# Fitting a helical minibinder to 7,8-dihydroneopterin aldolase

The binder covered a patch of strands, loops and short helical stretches on 7,8-dihydroneopterin aldolase from Actinomycetota. Exposed hydrophobic side chains lay there among several arginines and an aspartate. All structures and outcomes below were computed, and none was tested at the bench.

Target sequence: MAGNLSVKLPALWNCADLMTDRDSAQPPDQICLHGLRMVGIVGVLPEERVRAQPLQIDLDLSVDLVAAGSSDALTDTVDYGAICDALDETVRTAQPELLERLAAQLAAAVFSVDPRIDGLQISVAKLRPPVPHDLASSGVTITRRRSA

Starting binder: MEERRLEREKENFLMIYEFIMAGRLEVDEETLDFAEYIYENLDGTEDFEEFEEQVEELEVLINESRQR

The two are predicted to dock like this:
């Protein structure tokens, strides 16, 4: 009765042709940290250079979770607390003018926390946009892969 | 429109206040006293522009505390 092993395959929707390389594979596993709020200096306006304004960060990490899922060992996964600490330290110290620059600096800091992080998508938003419009937030989202 | 802006700004303030109370933002006594003043008057505050200025002033004081 080998049917159970073959039942795990998707339907035969072109799978032979599309499953010959990584780009046809299943989406990567992710660790998701959403709604991380903090205060920091970022922006081009003179008033933004002196106010610790409210920010939100959302982060999706591409990480292989098979080992942690099998072992139930904390050392086999990425430490969320360490990621949050790195993000907070970067916001506190970098203080760039552009959100694009802050996002790039945050991405670099996250990659430095754990070599098992293969990629990430990070959003950084101002929770008080400096515009005369009823705008709840303004931000940037970037996607990065670990450099070889 | 003004009501939504005021409510969002009160949420921003409460986030900052919680960070101060939890010790995540180390601030001097002047800054703590001002945050507590804003907190004590929060329910009675109805003017968005006045409140926003208070929160922005608090943020300046926070930044000054962190540069010591």
């Amino acid at each position: 009765m080998a049917g159970n092993l073959s039942v795990k395959l998707p339907a035969l929707w072109n799978c032979a042709d599309l499953m010959t390389d990584r780009d046809s594979a299943q989406p990567p596993d992710q660790i998701c940290l959403h709604g991380l709020r903090m205060v920091g200096i970022v922006g081009v306006l003179p008033e933004e250079r002196v106010r610790a304004q409210p920010l939100q960060i959302d982060l999706d990490l591409s990480v292989d979770l098979v080992a942690a899922g099998s072992s139930d060992a904390l050392t086999d996964t990425v430490d969320y607390g360490a990621i949050c600490d790195a993000l907070d330290e970067t916001v506190r110290t970098a203080q760039p003018e552009l959100l694009e620059r802050l996002a790039a600096q945050l991405a670099a800091a996250v990659f430095s926390v754990d070599p098992r992080i293969d990629g990430l998508q990070i959003s950084v938003a101002k929770l008080r946009p400096p515009v005369p419009h009823d705008l709840a937030s303004s931000g940037v989202t970037i996607t990065r892969r670990r450099s070889a | 429109m003004e009501e939504r802006r005021l409510e969002r700004e009160k949420e921003n303030f409460l986030m900052i206040y919680e960070f101060i109370m939890a010790g995540r933002l180390e601030v001097d006594e002047e800054t703590l006293d001002f945050a507590e003043y804003i907190y004590e008057n929060l329910d009675g505050t109805e003017d968005f522009e006045e409140f926003e200025e208070q929160v922005e002033e608090l943020e300046v004081l926070i930044n000054e505390s962190r540069q010591r």

The binder's first helix ran past target D134, R128, P54 and the R37 to V39 strand, while its third helix lay along target V50 to A52. Each round was built on and compared with the template, meaning the best design up to that point.

## Round 1: E52R + E59K

E52R + E59K ranked far lower than the starting design, which stayed the template. In the third helix, binder E52 had packed on target R128, while E59 had formed a salt bridge with it and a backbone hydrogen bond with target A52. The variant could not be placed reliably, plausibly because both new positive charges repelled R128.

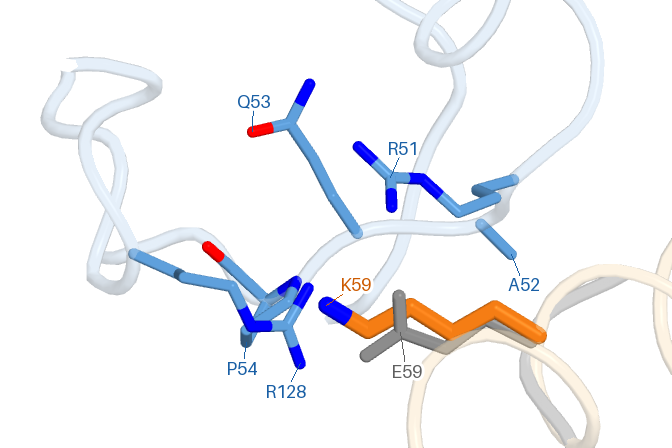
E59K laid onto the earlier pose near target R51, A52 and R128, with the old side chain gray, the new one orange and target residues blue. These views use one predicted model apiece and draw its polar contacts as dashes; the description keeps to bonds found in a majority of the models.

## Round 2: R8V + V55E

R8V + V55E was much less likely to bind, by the model, and was dropped. Binder R8 had paired with target D134 and rested on A136, whereas binder V55 had only grazed target R128. No dependable pose emerged. Losing the salt bridge seemed the likelier cause, though the replacements were not separated.

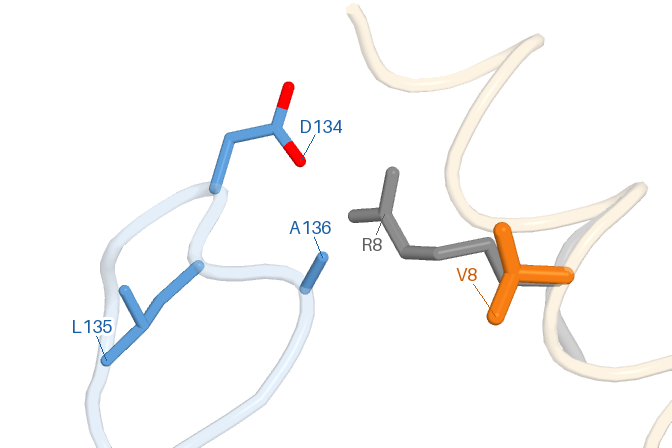
R8V overlaid on the earlier pose beside target D134, L135 and A136.

## Round 3: M15F + R66W

M15F + R66W ranked higher and became the template. In the first helix, F15 kept methionine's contacts with target R37 and P54 and added M38 and V39, although binder F19 let go of M38. Near the binder's end, R66 had sat against the like charge of target R92. W66 still packed on R92 and also reached target V39, G40 and A52. Broader aromatic packing and relief of repulsion could both have helped.

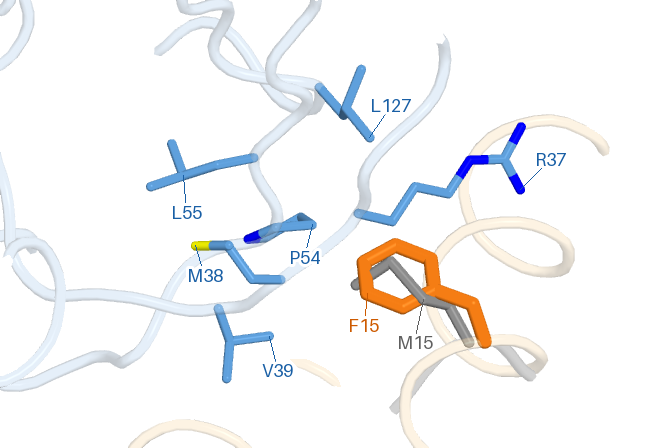
M15F among target R37, M38, V39 and P54.

## Round 4: R8L + E9D

With R8L + E9D, predicted affinity fell sharply, and neither replacement was kept. Binder R8 and E9 had formed salt bridges to target D134 and R128, respectively, and the variant had no trustworthy placement. Leucine carries no charge and aspartate has less reach than glutamate, so both links may have failed.

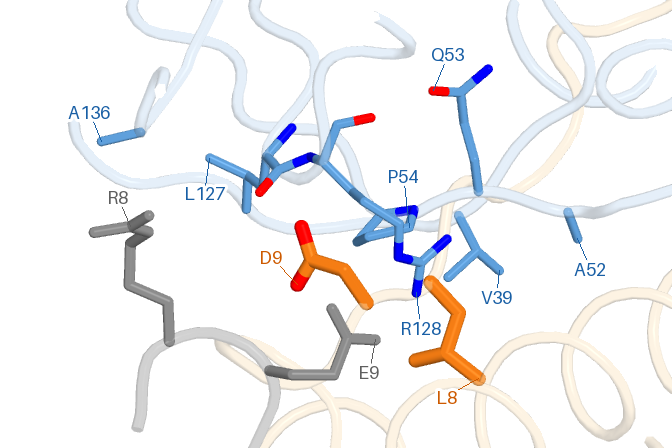
R8L + E9D superimposed on the earlier pose near target P54, R128 and A136.

## Round 5: I38L + E56L

I38L + E56L ranked about level with the template, which was retained. Binder position 38, in the second helix, made no lasting target contact with either side chain. L56 gave up glutamate's salt bridge to target R51 but packed on R51 and R128, perhaps an even trade.

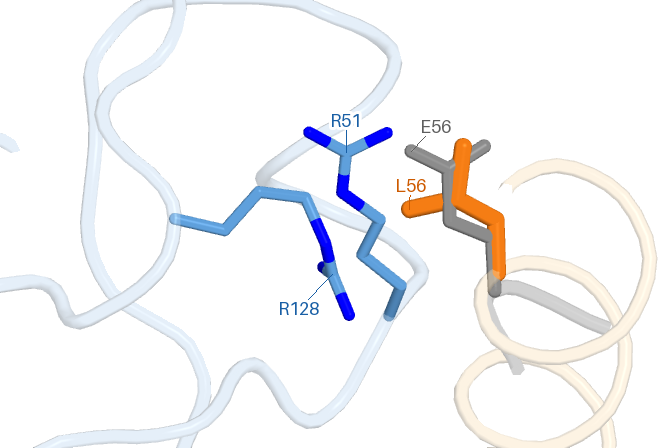
E56L beside target R51 and R128.

## Round 6: R8V + V60Y

R8V + V60Y made a far poorer predicted binder and was discarded. Binder V60 had nestled against target V50 and R51, where tyrosine may have been too bulky, but there was no reliable pose to inspect. The R8 salt bridge to target D134 was also removed, as in the other poorly ranked R8 variants.

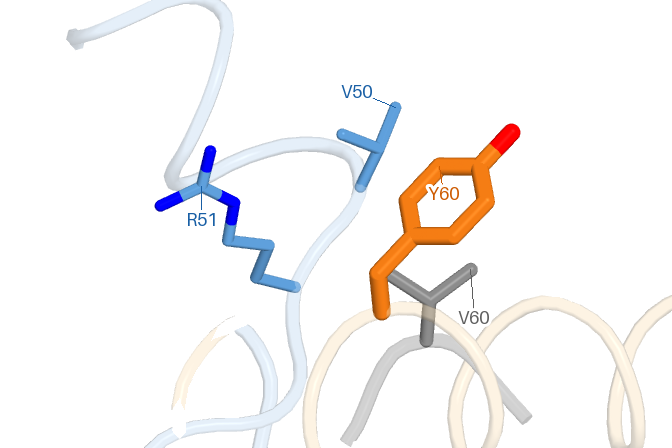
V60Y next to target V50 and R51.

## Round 7: M1S + E52L

With M1S + E52L, predicted affinity rose, and both replacements entered the template. Binder M1 had hardly reached target D134, whereas S1 made a backbone hydrogen bond to it. L52 lay against target R128 as glutamate had, and binder E9 gained packing on that arginine. Leucine can suit the hydrocarbon stem of arginine, but either replacement could have supplied the gain.

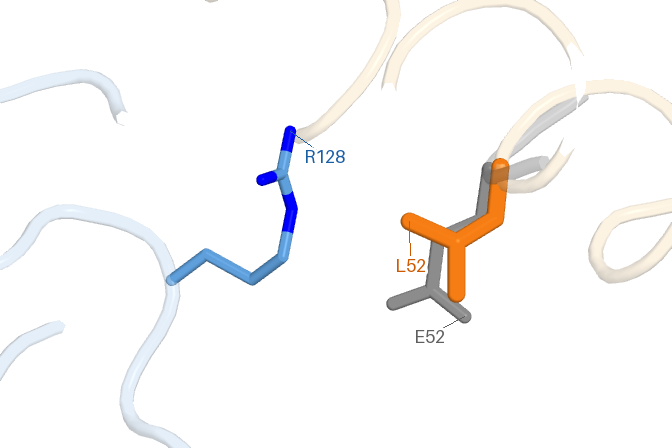
E52L alongside target R128.

## Round 8: N12L

N12L ranked far worse and was left behind. Binder L12 kept asparagine's contact with target P54, and both it and F15 picked up target L127. However, F15 lost target M38 and S1 lost its hydrogen bond to target D134. Leucine may have nudged the first helix out of position, although these changes hardly explained so large a fall.

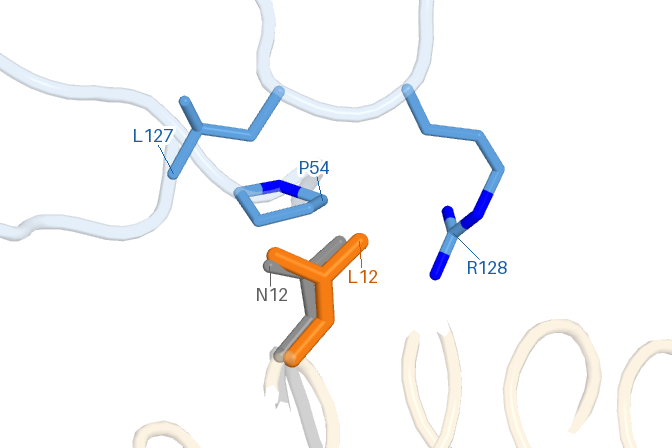
N12L with target P54, L127 and R128.

## Round 9: F15M + E56L

F15M + E56L was a poorer predicted binder, so the template stood. Where binder F15 had spanned target R37, M38, V39 and P54, methionine held only R37. L56 again exchanged its salt bridge for packing, while binder R5 lost target D134 and V60 lost target V50. Given the level result in round 5, the missing ring was the stronger suspect.

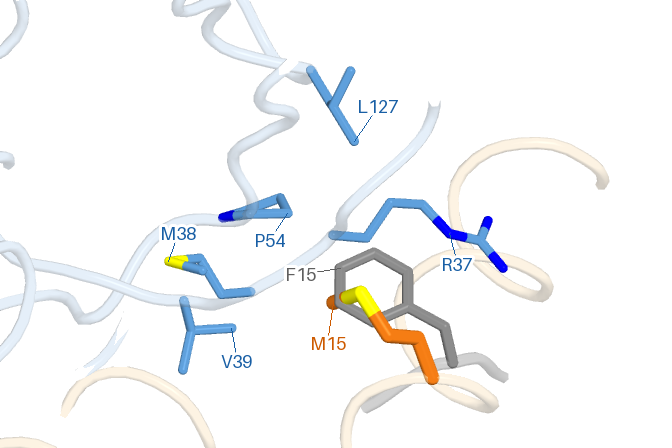
F15M facing target R37, M38, V39 and P54.

## Round 10: E9D + L25H

E9D + L25H ranked lower and was not adopted. The shorter binder D9 lost the salt bridge to target R128 and scarcely touched it. In a binder loop, H25 left leucine's partner, target V39, to hydrogen bond with target D88 and R92, while binder F19 shifted from target R37 to V39. The new polar contacts apparently did not repay the losses.

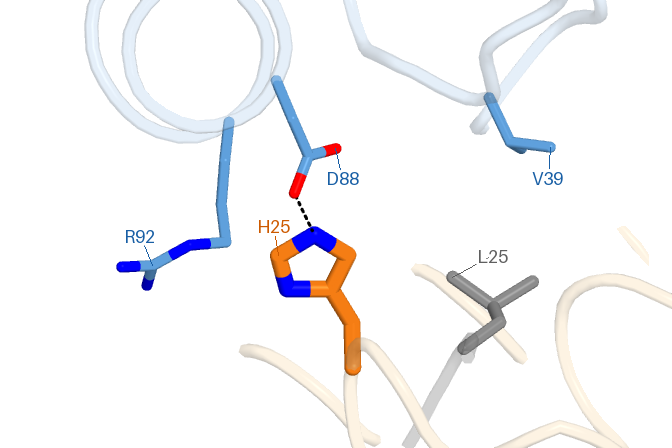
L25H near target V39, D88 and R92.

## Round 11: E29D + E56L

E29D + E56L left predicted affinity about the same, and the template did not change. Binder position 29, in the second helix, had no steady partner on the target before or after. L56 packed on target R51 and R128 without the salt bridge, and binder V60 slipped off target V50 at no evident net cost.

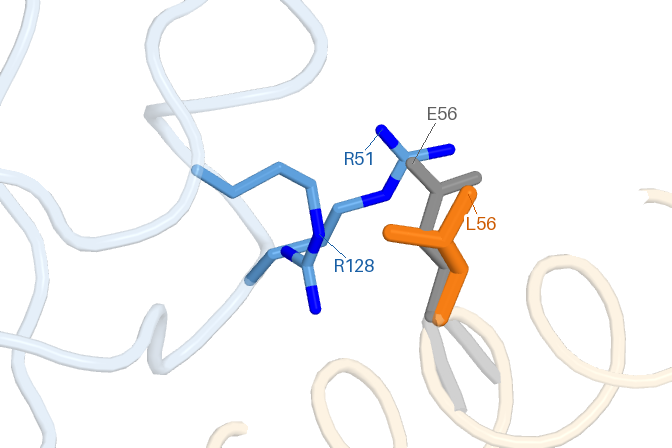
E56L with target R51 and R128.

## Round 12: F15M + E29D

By the model, F15M + E29D was less likely to bind, and it was set aside. Binder M15 touched target R37 and P54 but no longer M38 or V39. Since D29 stayed off the interface and had been tolerated in round 11, reduced coverage of the target strand was the probable cause.

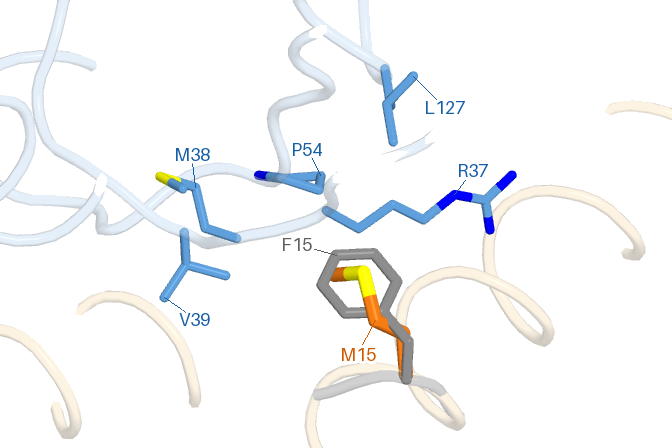
F15M beside target R37 to V39, P54 and L127.

## Round 13: E56L

E56L alone ranked about the same and was not carried forward. Leucine kept the packing on target R51 and added R128, while the salt bridge disappeared, as did the contacts of binder R5 with target D134 and binder V60 with target V50. The charge at position 56 thus looked dispensable, at least with leucine in its place.

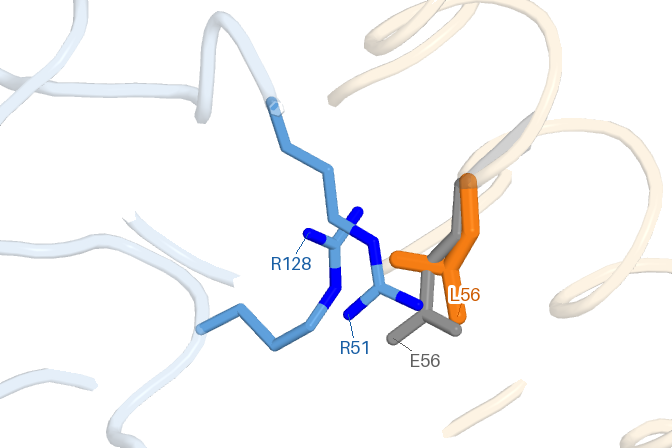
E56L near target arginines R51 and R128.

## Round 14: F15E + E56D

With F15E + E56D, predicted affinity fell steeply, leaving the template in place. Binder D56 preserved both the packing and the salt bridge with target R51. E15, however, lost the ring's packing and merely brushed target R37. Despite that nearby arginine, this spot appeared to favor a hydrophobic group over a carboxylate, which is costly to remove from water.

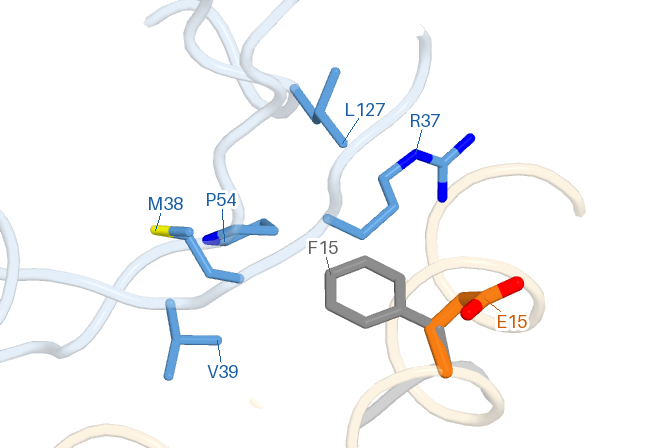
F15E opposite target R37, M38, V39 and P54.

## Round 15: R5K + I62V

R5K + I62V ranked worse and was dropped. Binder K5 only skimmed target D134, where arginine had packed, while the smaller V62 still met target A52. Binder F15 also lost target P54, and F19 lost target R37. These conservative replacements seemed to loosen the first helix, though their shares were unresolved.

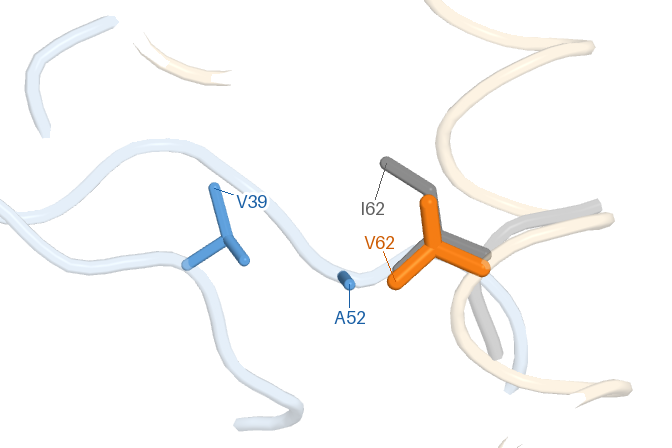
I62V next to target V39 and A52.

## Round 16: E56Q + I62Y

E56Q + I62Y was a much poorer predicted binder and went no further. Binder E56 had paired with target R51 and I62 had rested on target A52, but the variant found no convincing pose. Because an uncharged residue had been tolerated at position 56, crowding by tyrosine was the more plausible explanation.

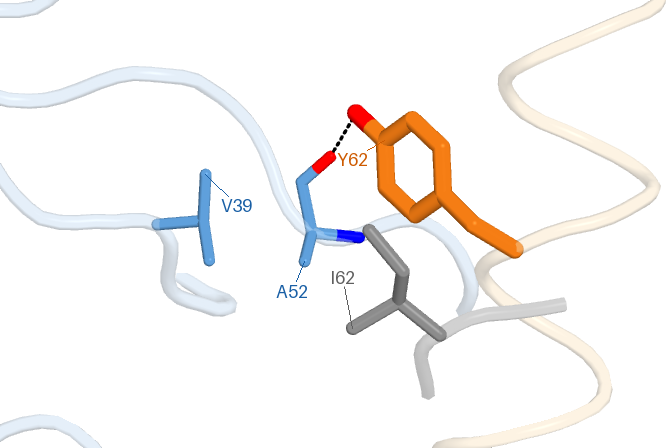
I62Y beside target V39 and A52.

## Round 17: F15M + W66R

F15M + W66R ranked far lower, so the template kept both aromatics. Binder M15 held only target R37. R66 gave up target V39, G40 and A52 and put a positive charge back beside R92. The fall exceeded those of the other F15M variants, suggesting that tryptophan made its own contribution.

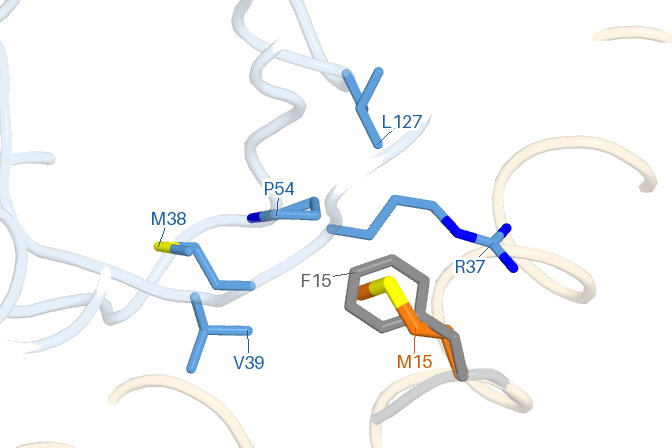
F15M with target R37, M38, V39, P54 and L127.

## Round 18: R4H + N63V

R4H + N63V ranked worse, and neither replacement was kept. In the first helix, binder R4 had formed a salt bridge with target D134, whereas histidine found no lasting partner. In the third helix, V63 kept asparagine's packing on target I41 and V50 and added R51 and A52, but its side chain could not hydrogen bond to the V50 backbone. The extra packing apparently did not make up for the lost polar links, either of which could have accounted for the drop.

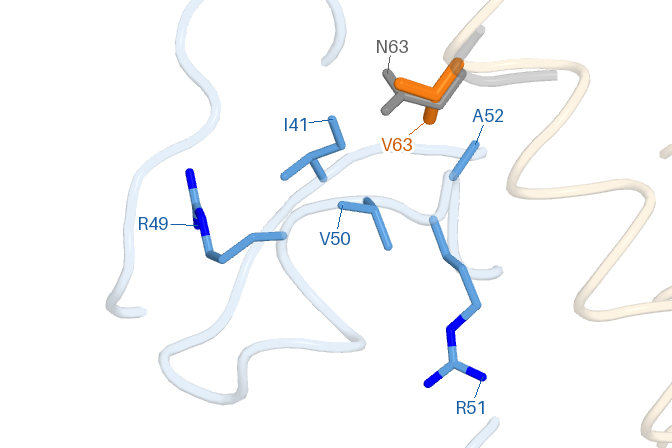
N63V among target I41, V50, R51 and A52.

## Round 19: F19L

F19L was a better predicted binder and became the template. In the first helix, F19 had packed on target R37, whereas L19 made only glancing contact with R37 and M38. Binder F15 also lost target V39. The contacts did not explain this improvement.

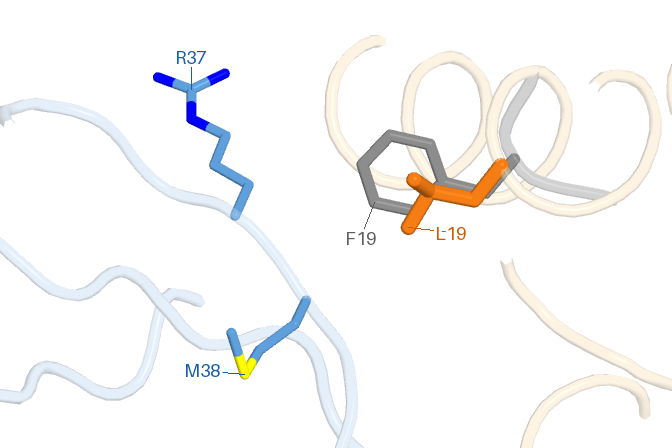
F19L near target R37 and M38.

## The final design and what the target favored

The best design carried M1S + M15F + F19L + E52L + R66W. It ranked far above the starting binder, and its interface was predicted with confidence.

Final sequence: SEERRLEREKENFLFIYELIMAGRLEVDEETLDFAEYIYENLDGTEDFEEFLEQVEELEVLINESWQR

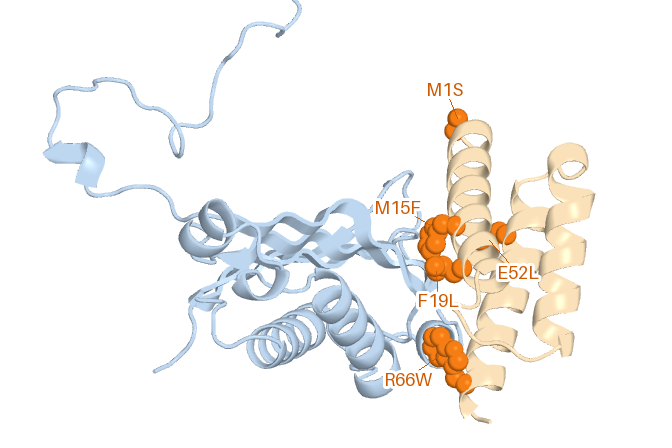
The final complex, with the target pale blue, the binder pale orange and side chains changed from the start as orange spheres.

The predictions favored aromatic packing supported by complementary charges. Binder F15 covered target R37, M38, P54 and L127, and W66 covered target V39, G40, A52 and R92. Binder R8 paired with target D134, while E9 and E59 paired with target R128. Every variant that disturbed those pairs ranked lower, though each carried a second replacement.

Elsewhere on the binder, the predictions favored asparagine at 12, against target P54, and possibly at 63, where it could bond to the backbone of target V50. Modest hydrophobic side chains suited binder positions 60 and 62 along target V50 to A52. Leucine was preferred to phenylalanine at 19, S1 and L52 were favored as a pair, and position 56 accepted glutamate or leucine.

The choices to avoid, by these predictions, were positive charges facing target R128 or R92, an acid or methionine at binder position 15, leucine at 12, and probably tyrosine at 60 or 62. Extra hydrophobic contact alone did not guarantee a higher rank.